Substitutions in a minibinder against a Pseudomonadota glyoxalase

The target is a glyoxalase from Pseudomonadota, possibly a single domain of it.

Target sequence: MSQIQPVPEGYTGAIPYLTIKNAADAIEFYQKAFGAELVLRMDMPSGAVMHAEMRVGSALFMLSEQSDDWGTKSPQMLNGTPVSIMIYVPDVDALVEQAVTAGATLSMPVADQFYGDRMGCLQDPFGHNWMFSTHVEDVSEQEMSRRAEELFGQ

Starting binder sequence: SSEAEKLIEILERALAEAGDDTRAQINILFKLAQVYYRMFKEIEDKEVRKEIAEKIFELIGELLERMRARERPYAKVWYDVIMEEYDKLN

The predicted pose of the binder on its target:
Amino acid sequence: MSQIQPVPEGYTGAIPYLTIKNAADAIEFYQKAFGAELVLRMDMPSGAVMHAEMRVGSALFMLSEQSDDWGTKSPQMLNGTPVSIMIYVPDVDALVEQAVTAGATLSMPVADQFYGDRMGCLQDPFGHNWMFSTHVEDVSEQEMSRRAEELFGQ
Amino acid sequence: SSEAEKLIEILERALAEAGDDTRAQINILFKLAQVYYRMFKEIEDKEVRKEIAEKIFELIGELLERMRARERPYAKVWYDVIMEEYDKLN
């Protein structure tokens, strides 16, 4: 007889839950732009997305249609969002190119950062913010200090 | 419509072929429910509407068998909508 798993397998860590205006369109966008896998989708009879779960690589995130009844608001309703979602991917250059082609807006061009990540930032057409990184160099603490001093002029 | 009937056939085959993938089964069952509900809204014949509603109730039952406890309220949303419509037919 198996035990109840208080933390279900695959649902570890913080899981972003996105509120989206036109969430059905967003699911299609994330599949095309990020190569996201649709894990679960449960719609209202009206067709509005009640709850969906998607994965980019191993990164799980959830989403639903904005709802007055449930008091959930999209970035479009709020005129922004304070959150950016960060995902490590094998090839940030390819992913960002694909995402921009699919309709994302590049907010920070892909570039190597002093701490050994290659990173780019996007805003999706639904107003959510994404950071994608590929770790390209293991930088020692000593080298990182040298780079930071050179870059910021301490 | 014949487009709806074709889509149902495709989805039923996909459901049969899903094996033990409960997540895929839930996704397909919700898609099936959506197609039947669209048909329900388009059809005027009360006997046909009743049959479609009963099919949707069967799909809700299959969803409940596969859902985690925290997911089951989403099936209740469907049940409440369909039950209200079904009561008008009787």
């Amino acid at each position: 007889m198996s035990q109840i798993q208080p933390v279900p397998e695959g649902y570890t860590g913080a899981i972003p839950y996105l509120t989206i205006k036109n969430a059905a369109d967003a699911i299609e966008f994330y599949q095309k732009a990020f190569g996201a896998e649709l894990v679960l989708r449960m719609d209202m009879p009206s067709g509005a997305v009640m709850h969906a779960e998607m994965r980019v690589g191993s990164a799980l995130f959830m989403l639903s249609e904005q709802s007055d009844d449930w008091g959930t608001k999209s970035p479009q309703m709020l005129n922004g969002t304070p959150v950016s979602i960060m995902i490590y991917v094998p090839d940030v250059d390819a992913l960002v190119e694909q995402a921009v082609t699919a309709g994302a807006t590049l907010s920070m061009p892909v570039a190597d950062q002093f701490y050994g990540d290659r990173m780019g930032c996007l805003q999706d057409p639904f107003g959510h913010n994404w950071m994608f990184s590929t770790h390209v160099e293991d930088v020692s603490e000593q080298e990182m200090s040298r780079r930071a001093e050179e870059l910021f002029g301490q | 419509s014949s487009e709806a009937e074709k889509l149902i056939e495709i989805l039923e085959r996909a459901l049969a072929e899903a094996g033990d993938d409960t997540r895929a089964q839930i996704n397909i069952l919700f898609k099936l429910a959506q197609v039947y509900y669209r048909m329900f809204k388009e059809i005027e014949d009360k006997e046909v509407r009743k049959e479609i509603a009963e099919k949707i109730f069967e799909l809700i039952g299959e969803l409940l068998e596969r859902m985690r406890a925290r997911e089951r309220p989403y099936a209740k949303v469907w049940y409440d909508v369909i039950m209200e419509e079904y009561d008008k037919l009787n």

Nothing was tested at the bench, and all structures and binding effects are computed predictions.

The first mutant changed the binder's arginine 23 to leucine and glutamine 34 to glutamate, both in helix 2. Arg23 had rested against target Leu40, while Gln34 touched target Pro45 and hydrogen-bonded to the backbone of target Met44. Predicted binding was reduced. Leu23 only grazed the target, and Glu34 lost the hydrogen bond and sat beside target Asp43, where like charges probably repelled.

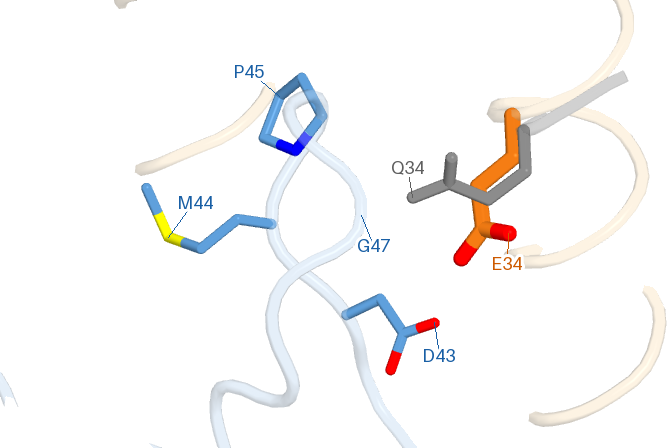
Glutamine 34 to glutamate near target Asp43, Met44 and Pro45, with the old side chain gray, the new one orange and target residues blue. Throughout, dashed lines are the polar contacts of just the one model drawn; the text counts only contacts that most of the models share.

Again from the starting design, arginine 68 went to tryptophan and glutamate 71 to glutamine. Arg68, in a loop, had hydrogen-bonded to target Tyr11, and Glu71, in helix 4, lay against target Met42 near the like-charged target Glu53. This mutant was expected to be a weaker binder. Trp68 touched target Pro8 and Tyr11 without the hydrogen bond, and Gln71 left Met42. These losses may have outweighed any relief of repulsion.

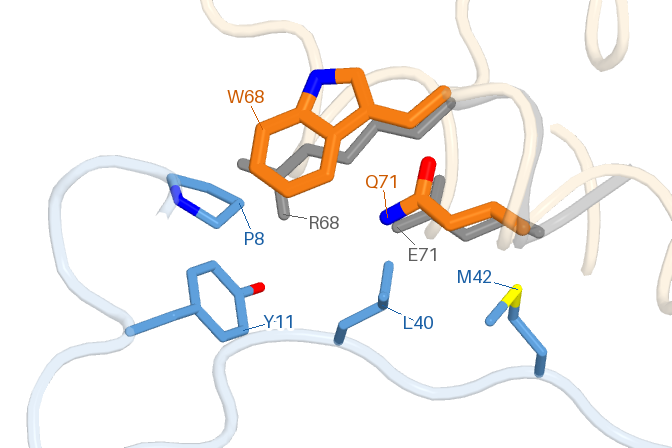
Arginine 68 to tryptophan and glutamate 71 to glutamine, with target Pro8, Tyr11, Leu40 and Met42.

Next, arginine 23 became histidine and phenylalanine 30 became leucine. These helix 2 residues had contacted target Leu40 and Met42, respectively. The pair reduced predicted binding. Both replacements kept the same partners, so the contacts offered no clear explanation, though leucine may cover a methionine less well than a flat aromatic ring does.

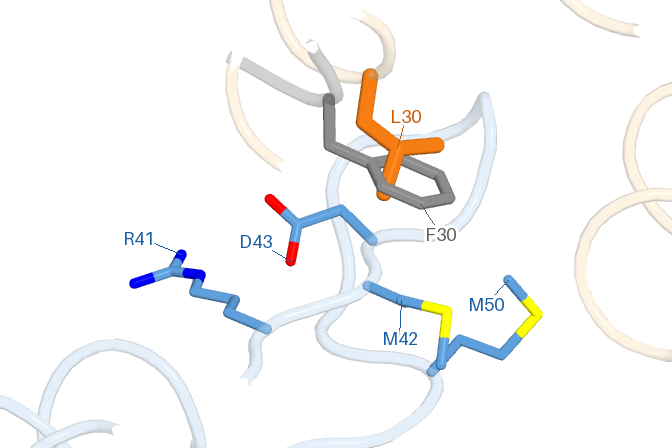
Phenylalanine 30 to leucine beside target Met42 and Met50.

Another mutant combined phenylalanine 30 to tyrosine with tyrosine 37 to leucine. Phe30 had lain against target Met42, and Tyr37, farther along helix 2, against target Pro45. A weaker binder was predicted. Both contacts persisted, leaving the cause unclear.

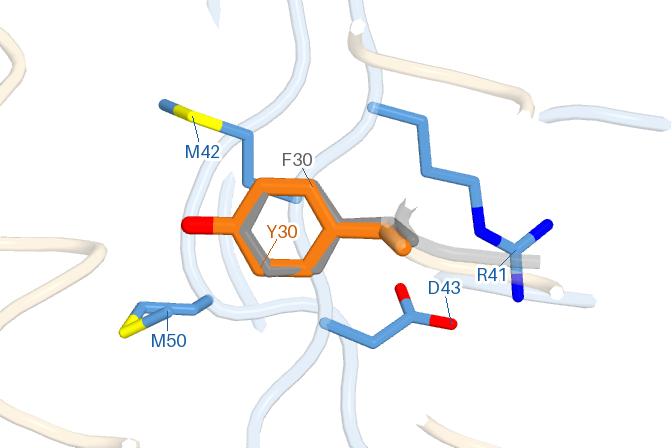
Phenylalanine 30 to tyrosine beside target Met42 and Met50.

Phenylalanine 30 to leucine was then paired with methionine 67 to asparagine. Phe30 had leaned on target Met42, which the loop residue Met67 just brushed. Predicted binding was greatly reduced, and the binder could not be placed reliably. Shrinking both nonpolar neighbors of Met42, and making one polar, may have undermined that patch.

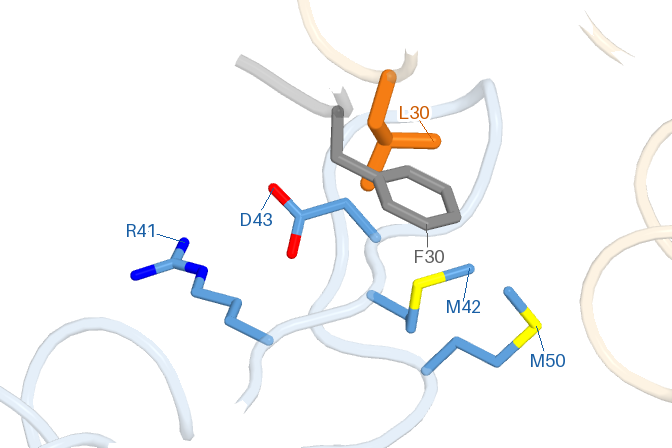
Phenylalanine 30 to leucine, with target Arg41, Met42, Asp43 and Met50.

Glutamine 34 to glutamate returned alongside tyrosine 74 to phenylalanine. Gln34 had bonded to the target's Met44 backbone, and Tyr74, in helix 4, touched target Met42, Met50 and His51. The result was reduced predicted binding. Phe74 kept those neighbors, whereas Glu34 again faced target Asp43, making repulsion the likelier cause.

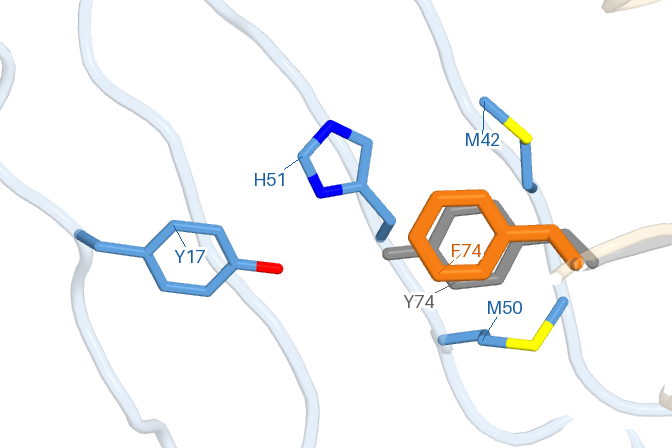
Tyrosine 74 to phenylalanine among target Tyr17, Met42, Met50 and His51.

The following mutant changed asparagine 27 to threonine and isoleucine 82 to valine. Asn27, in helix 2, had touched target Leu40 and hydrogen-bonded to the backbone of target Val39 and Arg41. Ile82, in helix 4, had no lasting contact. Predicted binding was improved, and this became the working design. Thr27 kept the Arg41 bond, while Val82 stayed off the target. Binder Arg23 gained a hydrogen bond to target Tyr11 and a salt bridge to target Glu53, and binder Phe30 reached target Met50. The compact threonine may have let the helix settle better, although neither substitution was tried alone.

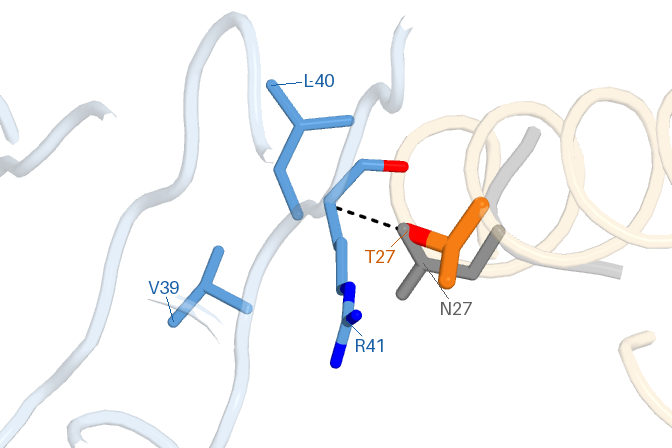
Asparagine 27 to threonine beside target Val39, Leu40 and Arg41.

In that working design, threonine 27 went to tryptophan and valine 77 to phenylalanine. Thr27 had bonded to the target's Arg41 backbone, and Val77, in helix 4, sat against target Met44 and Met50. The mutant was expected to be a much weaker binder. Phe77 additionally reached target Pro45 and Trp70, but Trp27 lost the backbone bond, binder Arg23 lost its polar contacts, and binder Ile26 left target Leu40. The bulky rings probably displaced helix 2.

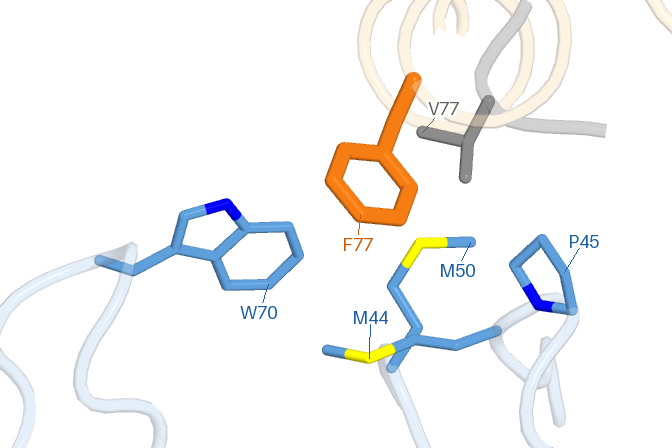
Valine 77 to phenylalanine among target Met44, Pro45, Met50 and Trp70.

Arginine 23 to histidine was next combined with isoleucine 26 to tryptophan. Arg23 had engaged target Tyr11, Val39, Leu40 and Glu53, while Ile26, also in helix 2, lay against target Leu40 and Met42. Predicted binding fell sharply, with no dependable bound arrangement. Tryptophan may have been too large for the space, and histidine too short to replace arginine.

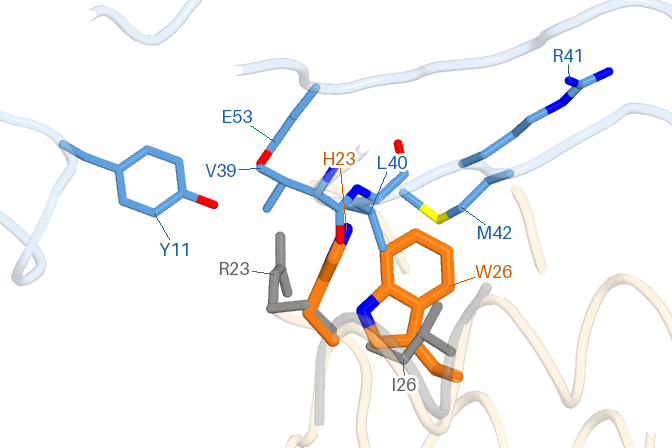
Arginine 23 to histidine and isoleucine 26 to tryptophan, overlaid on the working design's pose near target Tyr11, Leu40, Met42 and Glu53.

The next substitutions were alanine 53 to leucine, in helix 3, and asparagine 90 to glutamine, at the binder's C-terminus. Neither original residue had steadily touched the target. A stronger binder was predicted, and both were carried into the working design. The new residues also stayed clear, and although binder Gln34 gained contact with target Gly47, this hardly explained the result.

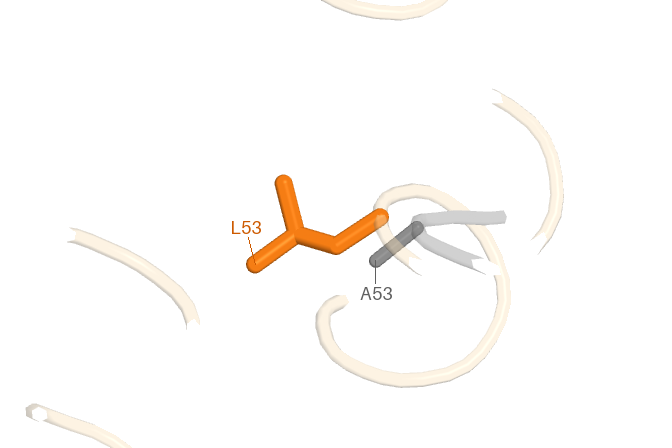
Alanine 53 to leucine, with no target residue close enough to draw.

Arginine 23 then became valine and threonine 27 became lysine. Arg23 had contacted target Tyr11, Leu40 and Glu53, and Thr27 had bonded to the target's Arg41 backbone. This greatly reduced predicted binding. Both replacements merely skimmed the target, and binder Ile26, Gln34 and Met67 also lost contacts. Valine cannot make arginine's polar interactions, and lysine may have been repelled by Arg41.

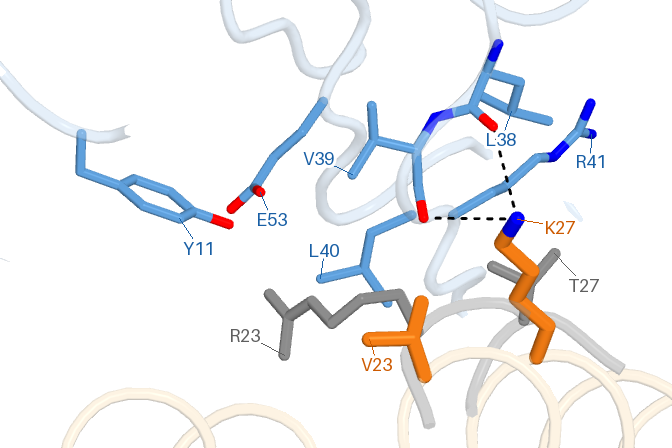
Arginine 23 to valine and threonine 27 to lysine, with target Tyr11, Leu40, Arg41 and Glu53.

Another mutant took arginine 23 to glutamine and tyrosine 74 to asparagine. Arg23 had bonded to target Tyr11 and Glu53, and Tyr74 had touched target Met42, Met50 and His51. Predicted binding was essentially unchanged, and the working design stayed. Gln23 retained the Tyr11 hydrogen bond, and Asn74 still touched both methionines. Apparently neither the salt bridge nor the aromatic ring was indispensable.

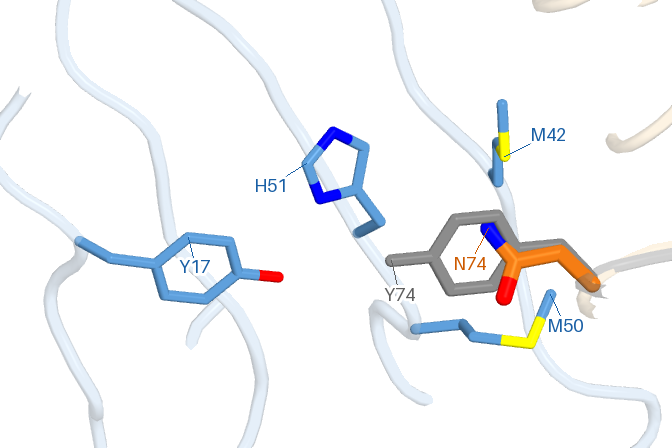
Tyrosine 74 to asparagine among target Tyr17, Met42, Met50 and His51.

Methionine 67 to arginine came with arginine 70 to tyrosine. Met67 had rested on target Met42, while Arg70, in helix 4, lightly touched target Tyr11 and Glu53. A far weaker binder was expected. Tyr70 reached target Leu40 and Met42, but Arg67 made no stable contact. Losing a nonpolar partner for Met42, or a positive charge near Glu53, could have been responsible.

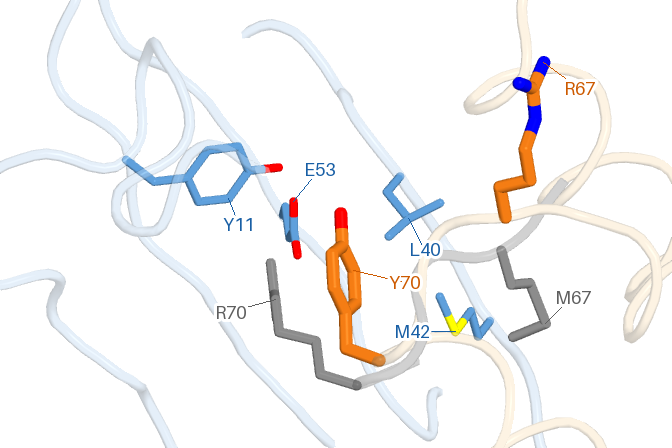
Methionine 67 to arginine and arginine 70 to tyrosine, with target Tyr11, Leu40, Met42 and Glu53.

In helix 2, alanine 24 went to valine, isoleucine 26 to glutamate and threonine 27 to methionine. Ala24 had no regular partner, Ile26 covered target Leu40 and Met42, and Thr27 bonded to the target's Arg41 backbone. Predicted binding was severely reduced, and no trustworthy complex emerged. Placing a charge against a nonpolar patch was probably costly, and methionine lacks threonine's hydrogen-bonding hydroxyl.

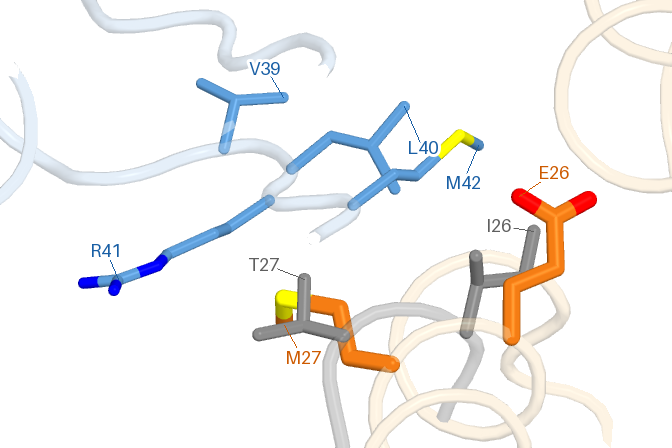
Isoleucine 26 to glutamate and threonine 27 to methionine near target Leu40, Arg41 and Met42.

The next mutant changed alanine 33 to methionine and glutamine 34 to glycine in helix 2, and isoleucine 43 to threonine in a binder loop. Of these, only Gln34 had steadily touched the target, at Gly47. Predicted binding was improved, and all three joined the working design. None of the new residues held a contact, though binder Arg23 picked up target Val39. The gain had no evident explanation, but it suggested that the Gln34 side chain was dispensable.

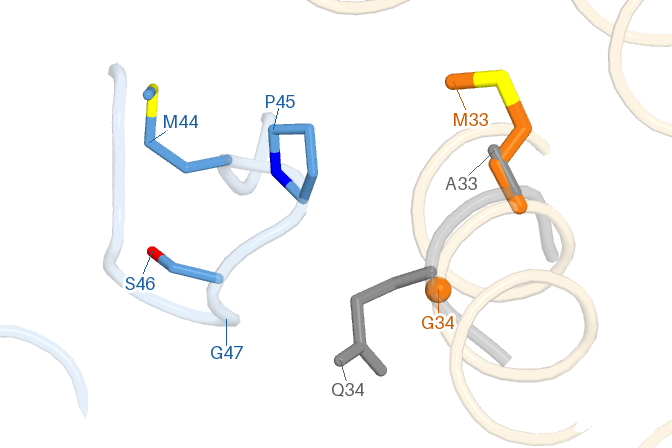
Alanine 33 to methionine and glutamine 34 to glycine near target Met44, Pro45, Ser46 and Gly47.

Aspartate 21 to asparagine, in a loop, was tried with arginine 72 to lysine, in helix 4. Neither residue had a persistent target partner. Predicted binding stayed about level, and the pair was not kept. These conservative replacements also remained off the target, which probably left little to change.

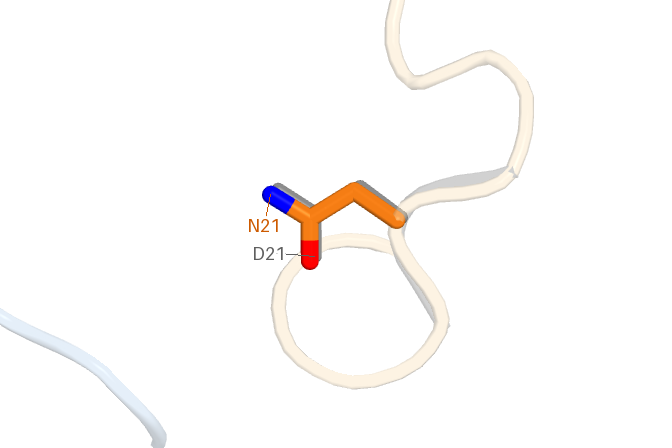
Aspartate 21 to asparagine, with no target residue within drawing range.

Phenylalanine 30 to tryptophan was then paired with tyrosine 74 to phenylalanine. Both original residues had touched target Met42 and Met50, and Tyr74 also met target His51. The mutant was expected to be a weaker binder. Those contacts survived, and Trp30 even added a hydrogen bond to the target's Asp43 backbone. The contacts did not account for the decline, though phenylalanine may simply fit position 30 better.

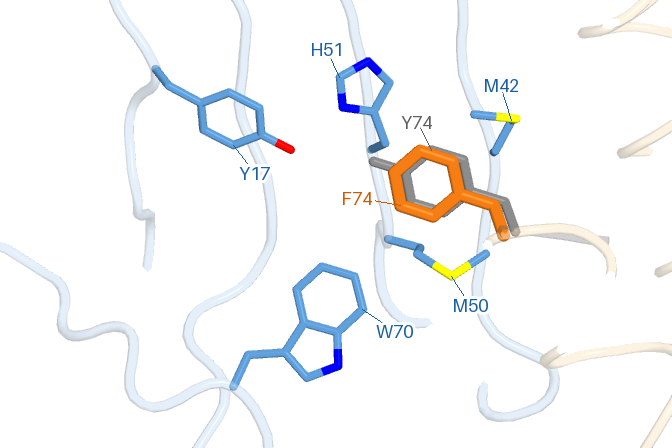
Tyrosine 74 to phenylalanine with target Met42, Met50, His51 and Trp70.

Glutamate 9 went to alanine in helix 1, together with isoleucine 28 to valine in helix 2. Neither had been in steady contact with the target. Predicted binding was much the same, so the working design was retained. The smaller side chains likewise lay outside the interface.

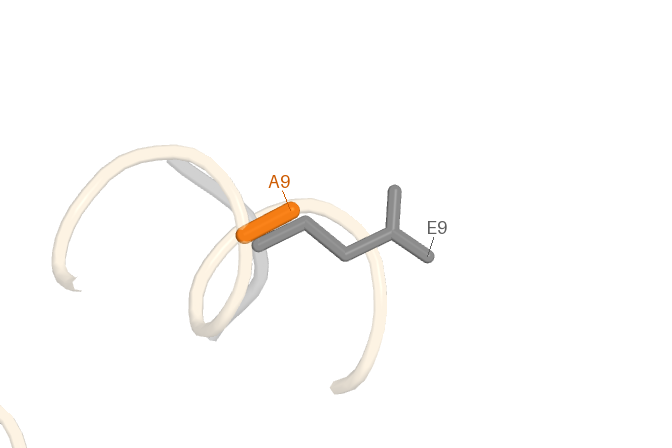
Glutamate 9 to alanine, with no target residue near enough to show.

The best design overall carried Thr27, Met33, Gly34, Thr43, Leu53, Val82 and Gln90. It was expected to be a far stronger binder than the start, and its interface was modelled with confidence.

Final binder sequence: SSEAEKLIEILERALAEAGDDTRAQITILFKLMGVYYRMFKETEDKEVRKEILEKIFELIGELLERMRARERPYAKVWYDVVMEEYDKLQ

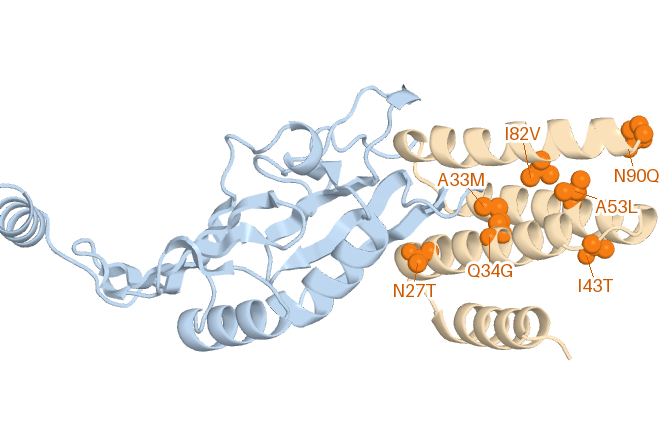
The final complex, with the target pale blue, the binder pale orange and side chains that differ from the start as orange spheres.

For this target, the predictions favor nonpolar cover over its Leu40, Met42, Met44, Pro45 and Met50. On the binder, that means isoleucine at 26, phenylalanine at 30 and methionine at 67 around target Met42, with Tyr37, Val77, Trp78 and Val81 toward target Met44 and Pro45. Binder Tyr74 adds to this cover, although asparagine was tolerated there. Binder Trp78 and Val81 were never varied, so their roles rest on modelled contacts alone.

Around that patch, the predictions favor a small hydrogen-bonding residue such as threonine at binder position 27 for the target's Arg41 backbone, a long polar arginine or glutamine at 23, and arginines at 68 and 70 facing target Tyr11 and Glu53. They argue against a negative charge at binder positions 26 or 34, bulky side chains at 26, 27 or 77, and polar replacements at 67. Because the substitutions always came in groups, each preference remains an inference.